# Substitutions in a nanobody against a cation diffusion facilitator

A binder at this site has to cover small nonpolar patches while accommodating the acidic and basic side chains around them. The surface, formed mainly by helices and an adjoining loop, belongs to a cation diffusion facilitator family transporter from Rhodospirillales, and the sequence may represent one domain of it.

Target sequence: MRSLGVLMDRELPDSERKRVREVVLSHPEARGLHDLRTRSTGTGEHIEFHLELDPDLTLARAHDITDDIEQHLRAAFPTAEFTIHQEPAGLEDERLDHRLRR

Starting nanobody: QVQLVESGGGLVQAGDSLRLSCAASGRTSSNPRTGWFRQALGKEREFVAVILRFDDITYYTDSVKGRFTISRDNAKNTVYLQMNSLKPEDTAVYYCARADNDEPYRPARQEYYDYWGQGTQVTVSS

A model of the two together, with the target as the first chain:
Amino acid sequence: MRSLGVLMDRELPDSERKRVREVVLSHPEARGLHDLRTRSTGTGEHIEFHLELDPDLTLARAHDITDDIEQHLRAAFPTAEFTIHQEPAGLEDERLDHRLRR
Amino acid sequence: QVQLVESGGGLVQAGDSLRLSCAASGRTSSNPRTGWFRQALGKEREFVAVILRFDDITYYTDSVKGRFTISRDNAKNTVYLQMNSLKPEDTAVYYCARADNDEPYRPARQEYYDYWGQGTQVTVSS
């Protein structure tokens, strides 16, 4: 029996989840990240999260920011697949981000 | 404790290049997250660039993308900011900042940094 062939669909270690958060939240336009879900398969990773962005961005700008973040994530996790859900940032985050952007 | 010293600032003309250095001294155990910020007269301090502790991933504010490059020399415990095609609007005091923790921060935000240099003036004349 090849018990080593059992797929283990687990969350990545805390250190790897922190690495994901660092890469994402270090983008100057990223306002937040939530619902981070990670799965390790035998050959790679699946990484899914909600990316909070300034609600006043154009669709084109939001797309560019997300692509930039995904490109950096692919450099950090070259075998991973990503699902990124764009969302408008909350009110408290908006007030803080508004002061810092000015 | 860590001390940061910026160097390489000066007076240059538009289109020139400068390289800023941020040398760290004191006790350190890891390859830290290092950022550059700048403050023009009468303005708030703003993010310029960051280099992350993992994989040397870099981010830049939009106004410097393609012109500025942040890099690290771990042997010298020094981070650099190569500034090409300088413009008068780049005139500012440039500060380096360092964060040594593992928490998922927003390094584009100055409140996440534990240590700051005293700054180096960059003046770009037209």
């Amino acid at each position: 029996m090849r018990s080593l062939g059992v797929l283990m669909d687990r969350e990545l270690p805390d250190s790897e989840r922190k690495r994901v958060r660092e890469v994402v939240l270090s983008h100057p336009e990223a306002r937040g990240l939530h619902d981070l879900r990670t799965r390790s398969t035998g050959t790679g990773e699946h990484i899914e999260f909600h990316l909070e962005l300034d609600p006043d961005l154009t669709l084109a700008r939001a797309h560019d920011i997300t692509d930039d973040i995904e490109q950096h994530l692919r450099a950090a996790f070259p075998t991973a697949e990503f699902t990124i859900h764009q969302e408008p940032a909350g009110l408290e985050d908006e007030r803080l981000d508004h002061r810092l952007r000015r | 404790q860590v001390q940061l010293v910026e160097s390489g600032g000066g007076l240059v003309q538009a289109g020139d290049s400068l390289r800023l250095s941020c040398a760290a001294s004191g006790r350190t155990s890891s390859n830290p997250r290092t950022g550059w910020f700048r403050q023009a007269l009468g303005k708030e301090r703003e993010f310029v660039a960051v280099i992350l502790r993992f994989d040397d991933i870099t981010y830049y504010t939009d106004s410097v993308k393609g012109r500025f490059t942040i890099s690290r020399d771990n042997a010298k415990n020094t981070v650099y900011l190569q500034m090409n095609s300088l413009k008068p609007e780049d005139t500012a005091v440039y500060y380096c900042a360092r964060a040594d923790n593992d928490e998922p921060y927003r390094p584009a935000r100055q409140e996440y940094y534990d240590y700051w240099g005293q700054g180096t003036q960059v003046t770009v004349s037209s």

All structures are computed, so every effect on binding is a prediction rather than a measurement. Numbering runs sequentially along each chain and follows no antibody scheme. Each candidate is made from and compared with the incumbent, the best design so far.

## Ile57 to Gln

Replacing Ile57 with Gln in CDR2 is expected to leave affinity about the same. Isoleucine rests against target Val23 and His72. Glutamine loses Val23 but stays against His72 and hydrogen bonds to its backbone, which may compensate. Elsewhere, binder Arg53 and Pro104 gain contact with target Glu22, and binder Pro107 with target Leu25, while binder Arg106 loses its hydrogen bond to the backbone of target Arg31. The starting design remains the incumbent.

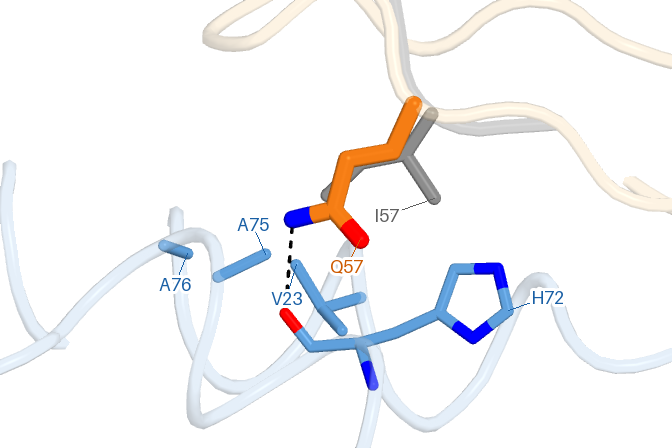
Ile57 to Gln, with the old side chain in gray, the new one in orange, and target Val23, His72, Ala75 and Ala76 in blue. Only one of the repeated predictions is pictured each time, with dashes for its possible hydrogen bonds; only those that persist from model to model count as bonds in the text.

## Tyr59 to Arg

Tyr59 to Arg, in CDR2, is expected to reduce affinity greatly and is not kept. Tyrosine hydrogen bonds to the backbone of target Val23 and lies against that residue, Ser26, His27, Pro28 and His72. The arginine candidate cannot be placed reliably, so its contacts are unknown. A flexible, charged chain is probably a poor replacement for a ring so closely surrounded.

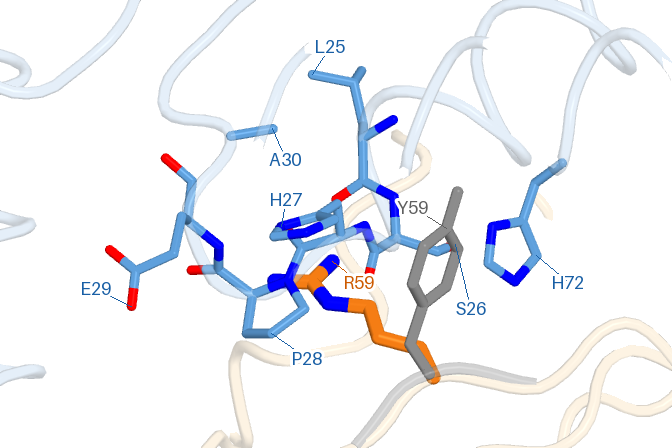
Tyr59 to Arg, laid onto the incumbent's pose, with target Leu25 through Ala30 and His72.

## Arg109 to Trp

Little change in affinity is predicted for Arg109 to Trp in CDR3. Arginine forms a salt bridge with target Asp97, whereas tryptophan finds no lasting partner. Binder Arg53 gains a salt bridge with target Glu22, and binder Tyr59 loses its packing against target Val23. The Asp97 pairing appears dispensable, or else the new bridge offsets its loss. The incumbent stands.

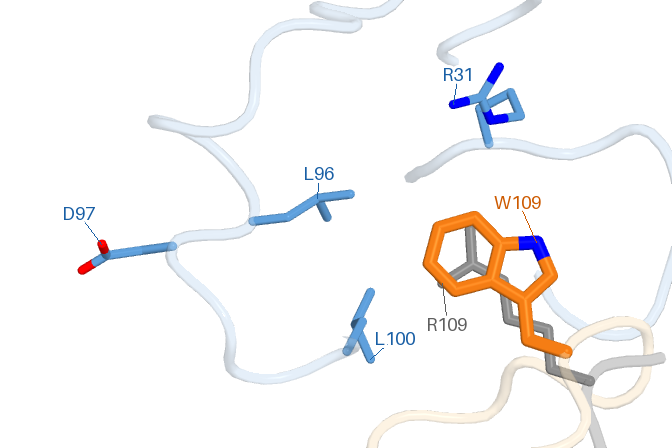
Arg109 to Trp, with target Arg31, Leu96, Asp97 and Leu100.

## Pro107 to Tyr

A large reduction in affinity is expected from Pro107 to Tyr in CDR3, and the candidate is set aside. Proline sits against target Ser26, but with tyrosine no dependable binding arrangement emerges. The aromatic ring may be too bulky where the loop approaches the target.

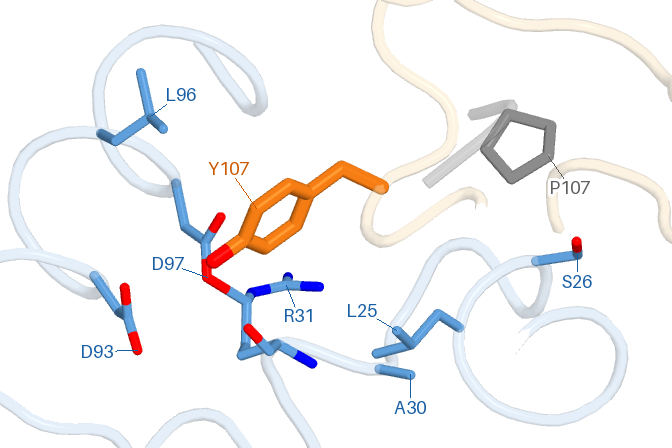
Pro107 to Tyr, laid onto the incumbent's pose, with target residues including Leu25, Ser26, Arg31 and Asp97.

## Ile57 to Val

Ile57 to Val is expected to reduce affinity, so isoleucine stays. Valine, one carbon smaller, still meets target His72 but no longer reaches Val23. Unlike glutamine, it offers no hydrogen bond in exchange, which may explain the difference.

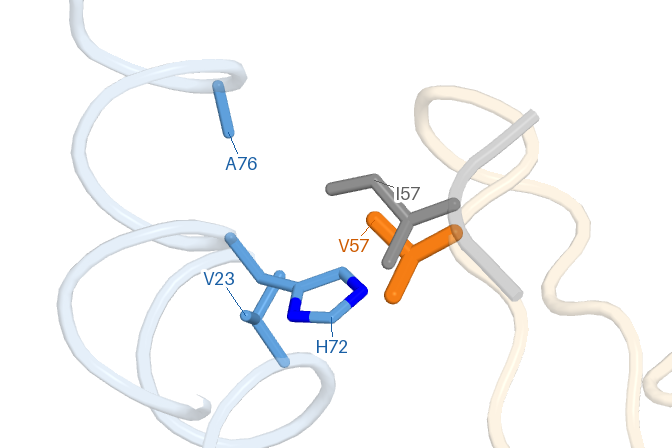
Ile57 to Val, with target Val23, His72 and Ala76.

## Pro107 to Ala

Pro107 to Ala is expected to enhance affinity, and this candidate becomes the incumbent. Alanine preserves the contact with target Ser26. Nearby, binder Tyr105 now meets target Leu100, and binder Arg106 hydrogen bonds to the backbone of target Ala30. Removing the proline ring frees the backbone and supplies an amide hydrogen, plausibly letting the loop settle without the bulk of tyrosine.

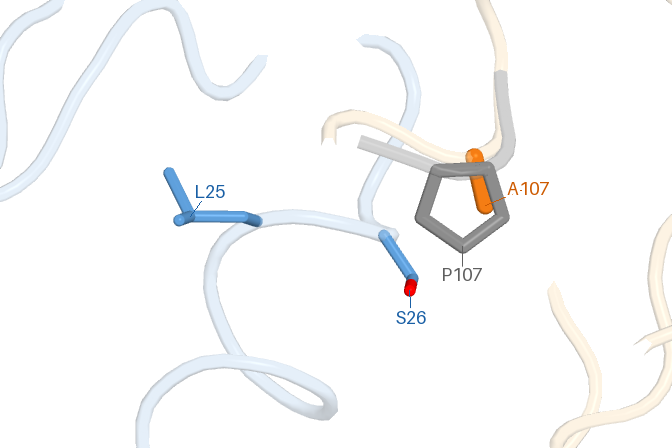
Pro107 to Ala, with target Leu25 and Ser26.

## Ala108 to Gly

Predicted affinity falls with Ala108 to Gly in CDR3, and alanine is retained. Its methyl group rests on target Pro28, while glycine only grazes Pro28 and Ser26. The newly gained contacts with target Leu100 and Ala30 disappear, as does that of binder Pro104 with target Arg21. Glycine probably costs both local packing and loop rigidity, despite a new salt bridge between binder Lys65 and target Asp68.

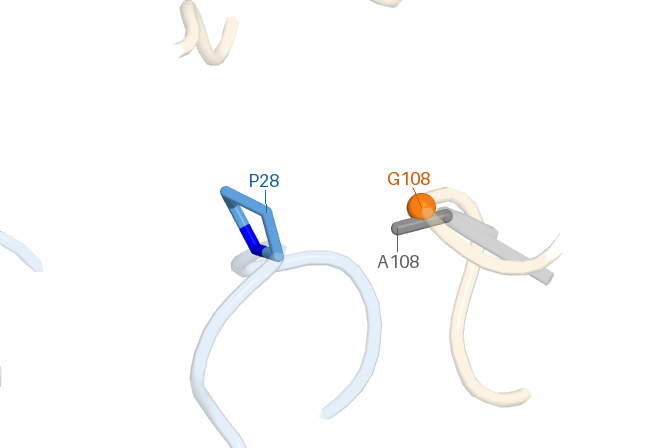
Ala108 to Gly, with target Pro28.

## Ile57 to Ser

Changing Ile57 to Ser is expected to reduce affinity and is not carried forward. Serine maintains neither of isoleucine's contacts with target Val23 and His72, and binder Tyr105 parts from target Leu100. Together with valine and glutamine, this suggests that reach matters more here than strictly nonpolar character.

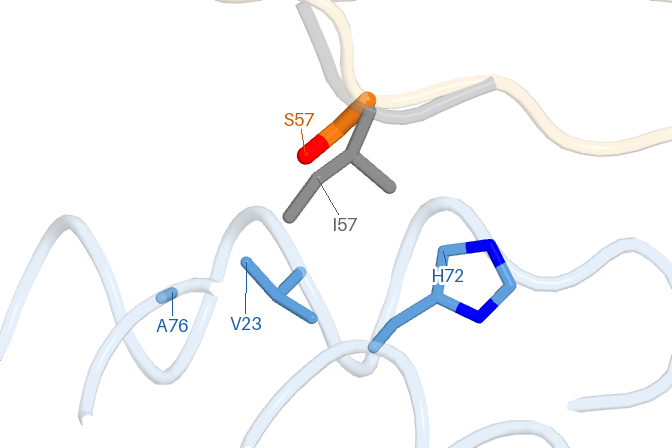
Ile57 to Ser, with target Val23, His72 and Ala76.

## Leu52 to Arg

The CDR2 substitution Leu52 to Arg is expected to reduce affinity sharply, leaving the incumbent in place. Leucine fits against target Glu22, Val23 and Ser26. Although arginine could in principle pair with Glu22, the modelled complex is too uncertain to assign contacts. The position likely needs compact nonpolar packing that a long, charged chain cannot supply.

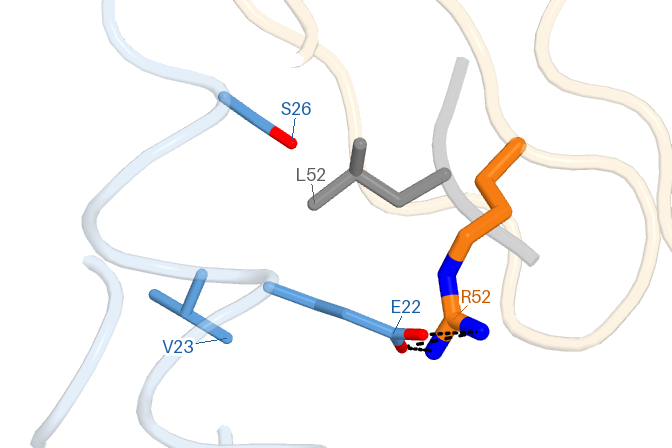
Leu52 to Arg, with target Glu22, Val23 and Ser26.

## Val50 to Ile

Enhanced affinity is expected from Val50 to Ile in CDR2, which joins Ala107 in the new incumbent. Valine scarcely reaches target Ser26, whereas isoleucine sits against it, apparently filling a small gap. In addition, binder Arg33 now lies against target Glu22, and binder Lys65 forms a salt bridge with target Asp68.

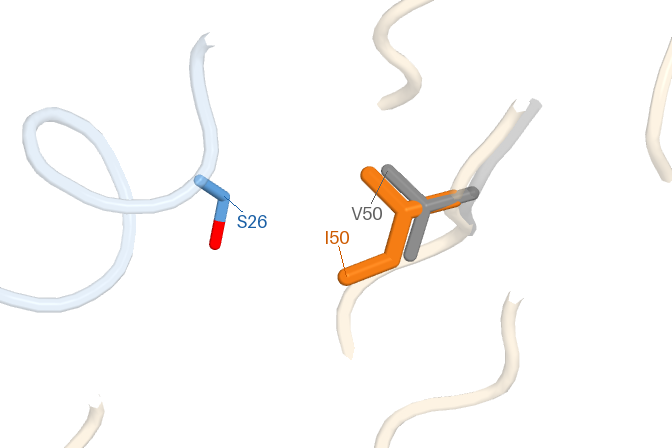
Val50 to Ile, with target Ser26.

## Tyr105 to Lys

Tyr105 to Lys, in CDR3, is expected to enhance affinity and is carried forward. In this comparison both side chains only brush target Leu25, so their direct contacts do not explain the gain. A hydrogen bond appears between binder Asn31 and target Glu22, which may point to an indirect effect.

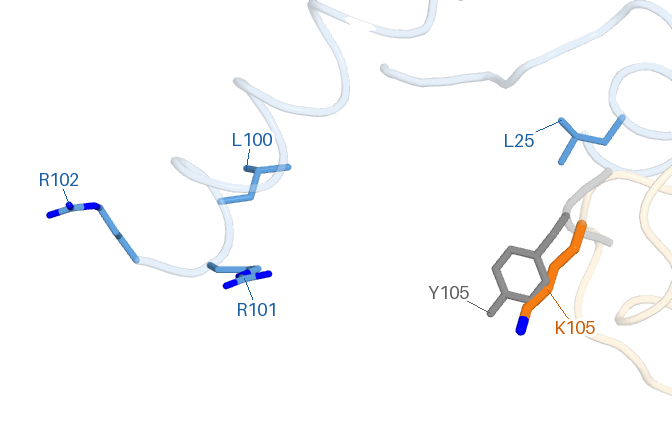
Tyr105 to Lys, with target Leu25, Leu100, Arg101 and Arg102.

## Lys105 to Arg

With Lys105 to Arg, expected affinity is essentially unchanged. Arginine keeps the positive charge and the same marginal contact with target Leu25. Either basic residue seems acceptable, and the incumbent keeps lysine.

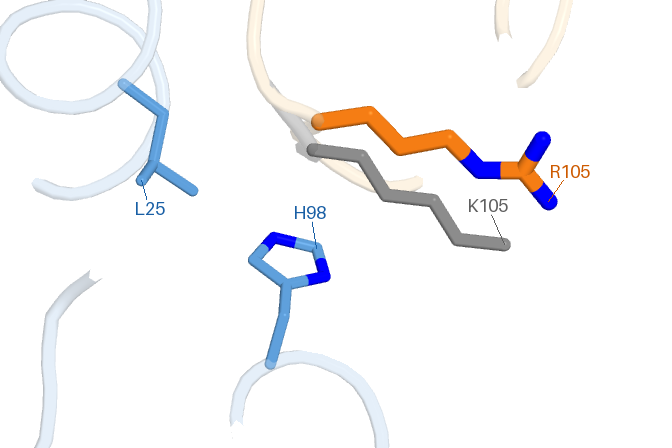
Lys105 to Arg, with target Leu25 and His98.

## Arg106 to Lys

Arg106 to Lys, in CDR3, is expected to reduce affinity greatly and is discarded. In the incumbent, arginine lies against target Arg31 despite their like charges. Lysine also lies against Arg31 and even hydrogen bonds to its backbone, so the contacts do not account for the loss. One possibility is that the flat guanidinium groups of the arginines stack, an interaction lysine cannot reproduce.

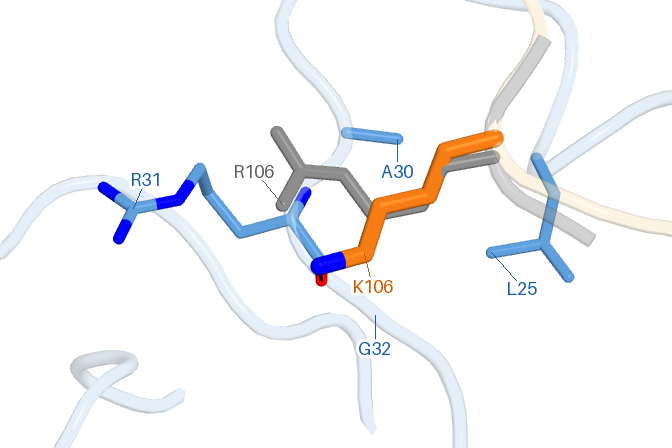
Arg106 to Lys, with target Leu25, Ala30, Arg31 and Gly32.

## Arg106 to Asp

A steep drop in affinity is predicted for Arg106 to Asp, so arginine stays. Aspartate replaces the packing against target Arg31 with a salt bridge, while binder Pro104 loses contact with target Lys18. Since both keeping and reversing the charge fare poorly, arginine's shape may matter more than charge pairing.

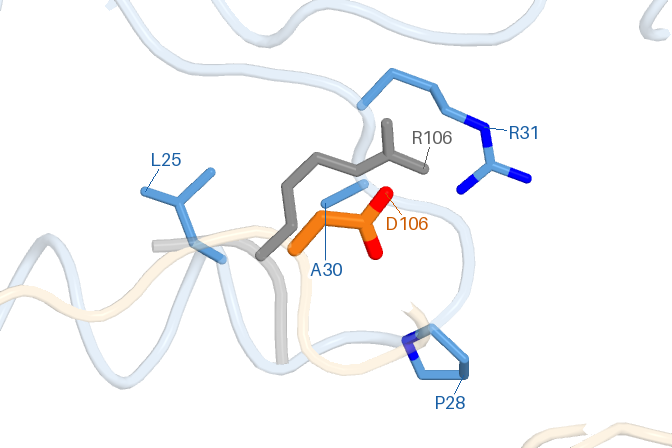
Arg106 to Asp, with target Leu25, Pro28, Ala30 and Arg31.

## Asp102 to Gln

Asp102 to Gln, in CDR3, is expected to have little effect on affinity and is not adopted. Both residues make only glancing contact with target Lys18. Binder Glu103 gains a salbridge-type pairing with that lysine without evident net benefit, perhaps because water weakens ion pairs at the interface edge.

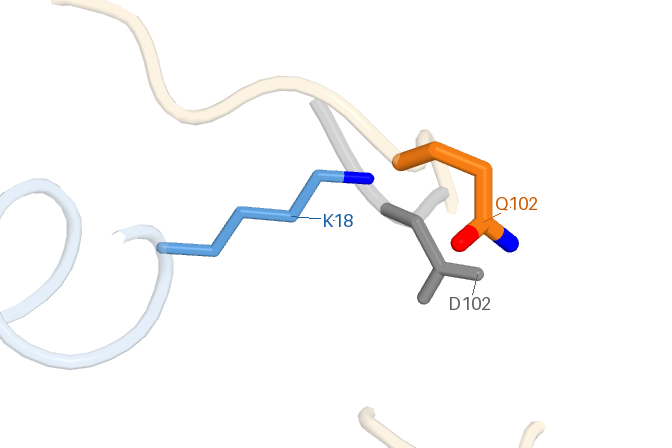
Asp102 to Gln, with target Lys18.

## Tyr59 to His

Substituting Tyr59 to His is expected to reduce affinity severely, and the incumbent is unchanged. Histidine still lies against target Ser26, His27, Pro28 and His72, but hydrogen bonds to Ser26 instead of the Val23 backbone. Binder Ile50 loses contact with target Ser26, and the backbone of binder Thr58 loses its hydrogen bond to target His72. Taken with the arginine result, this suggests that both tyrosine's ring and the reach of its hydroxyl help seat CDR2.

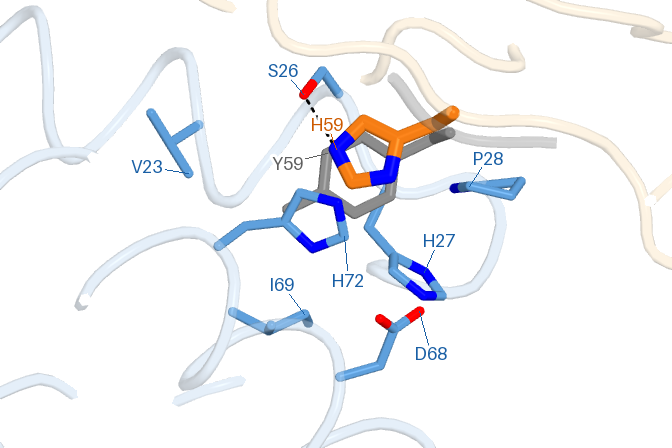
Tyr59 to His, with target residues including Val23, Ser26, His27, Pro28 and His72.

## Val50 to Ile, Tyr105 to Lys and Pro107 to Ala combined

The best design carries these three substitutions, which together are expected to enhance affinity greatly over the starting nanobody. Its interface is modelled with confidence.

Final sequence: QVQLVESGGGLVQAGDSLRLSCAASGRTSSNPRTGWFRQALGKEREFVAIILRFDDITYYTDSVKGRFTISRDNAKNTVYLQMNSLKPEDTAVYYCARADNDEPKRAARQEYYDYWGQGTQVTVSS

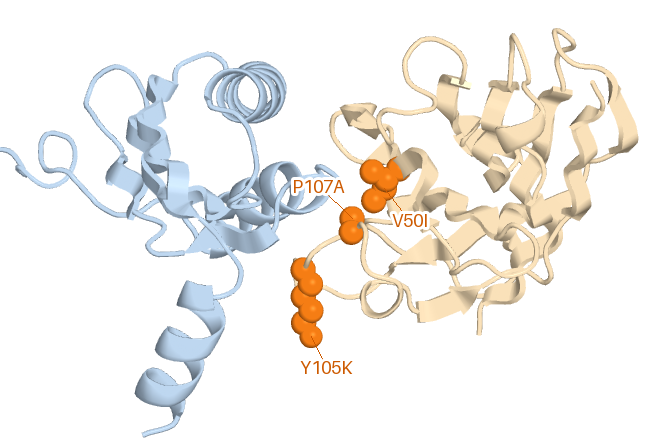
The final complex, with the target in pale blue, the binder in pale orange and the side chains that differ from the start as orange spheres.

## What the target wants from a binder

The predictions favor a closely fitted CDR2 over target Glu22, Val23, Ser26 through Pro28, and His72. On the binder, this means tyrosine at 59 for ring packing and a hydrogen bond to the target backbone, leucine at 52 and isoleucine at 50. Position 57 needs reach, which isoleucine and glutamine provide about equally well.

In CDR3, the predictions favor arginine at 106 against target Arg31, followed by alanines at 107 and 108. In the final model, binder Ala107 shares a backbone hydrogen bond with target Leu25, while binder Ala108 and Phe47 cover target Pro28. Lysine or arginine suits binder position 105, and positions 102 and 109 tolerate the substitutions tried. Around this core, binder Arg33, Asp55, Asp62 and Lys65 form salt bridges with target Glu22, Arg19, Arg61 and Asp68, respectively, though no candidate tests them directly.

The binder changes that the predictions disfavor are arginine at 52 or 59, histidine at 59, shorter side chains at 57, a bulky ring at 107, glycine at 108, and lysine or aspartate at 106. At this site, close fit appears a better guide to predicted affinity than charge matching alone.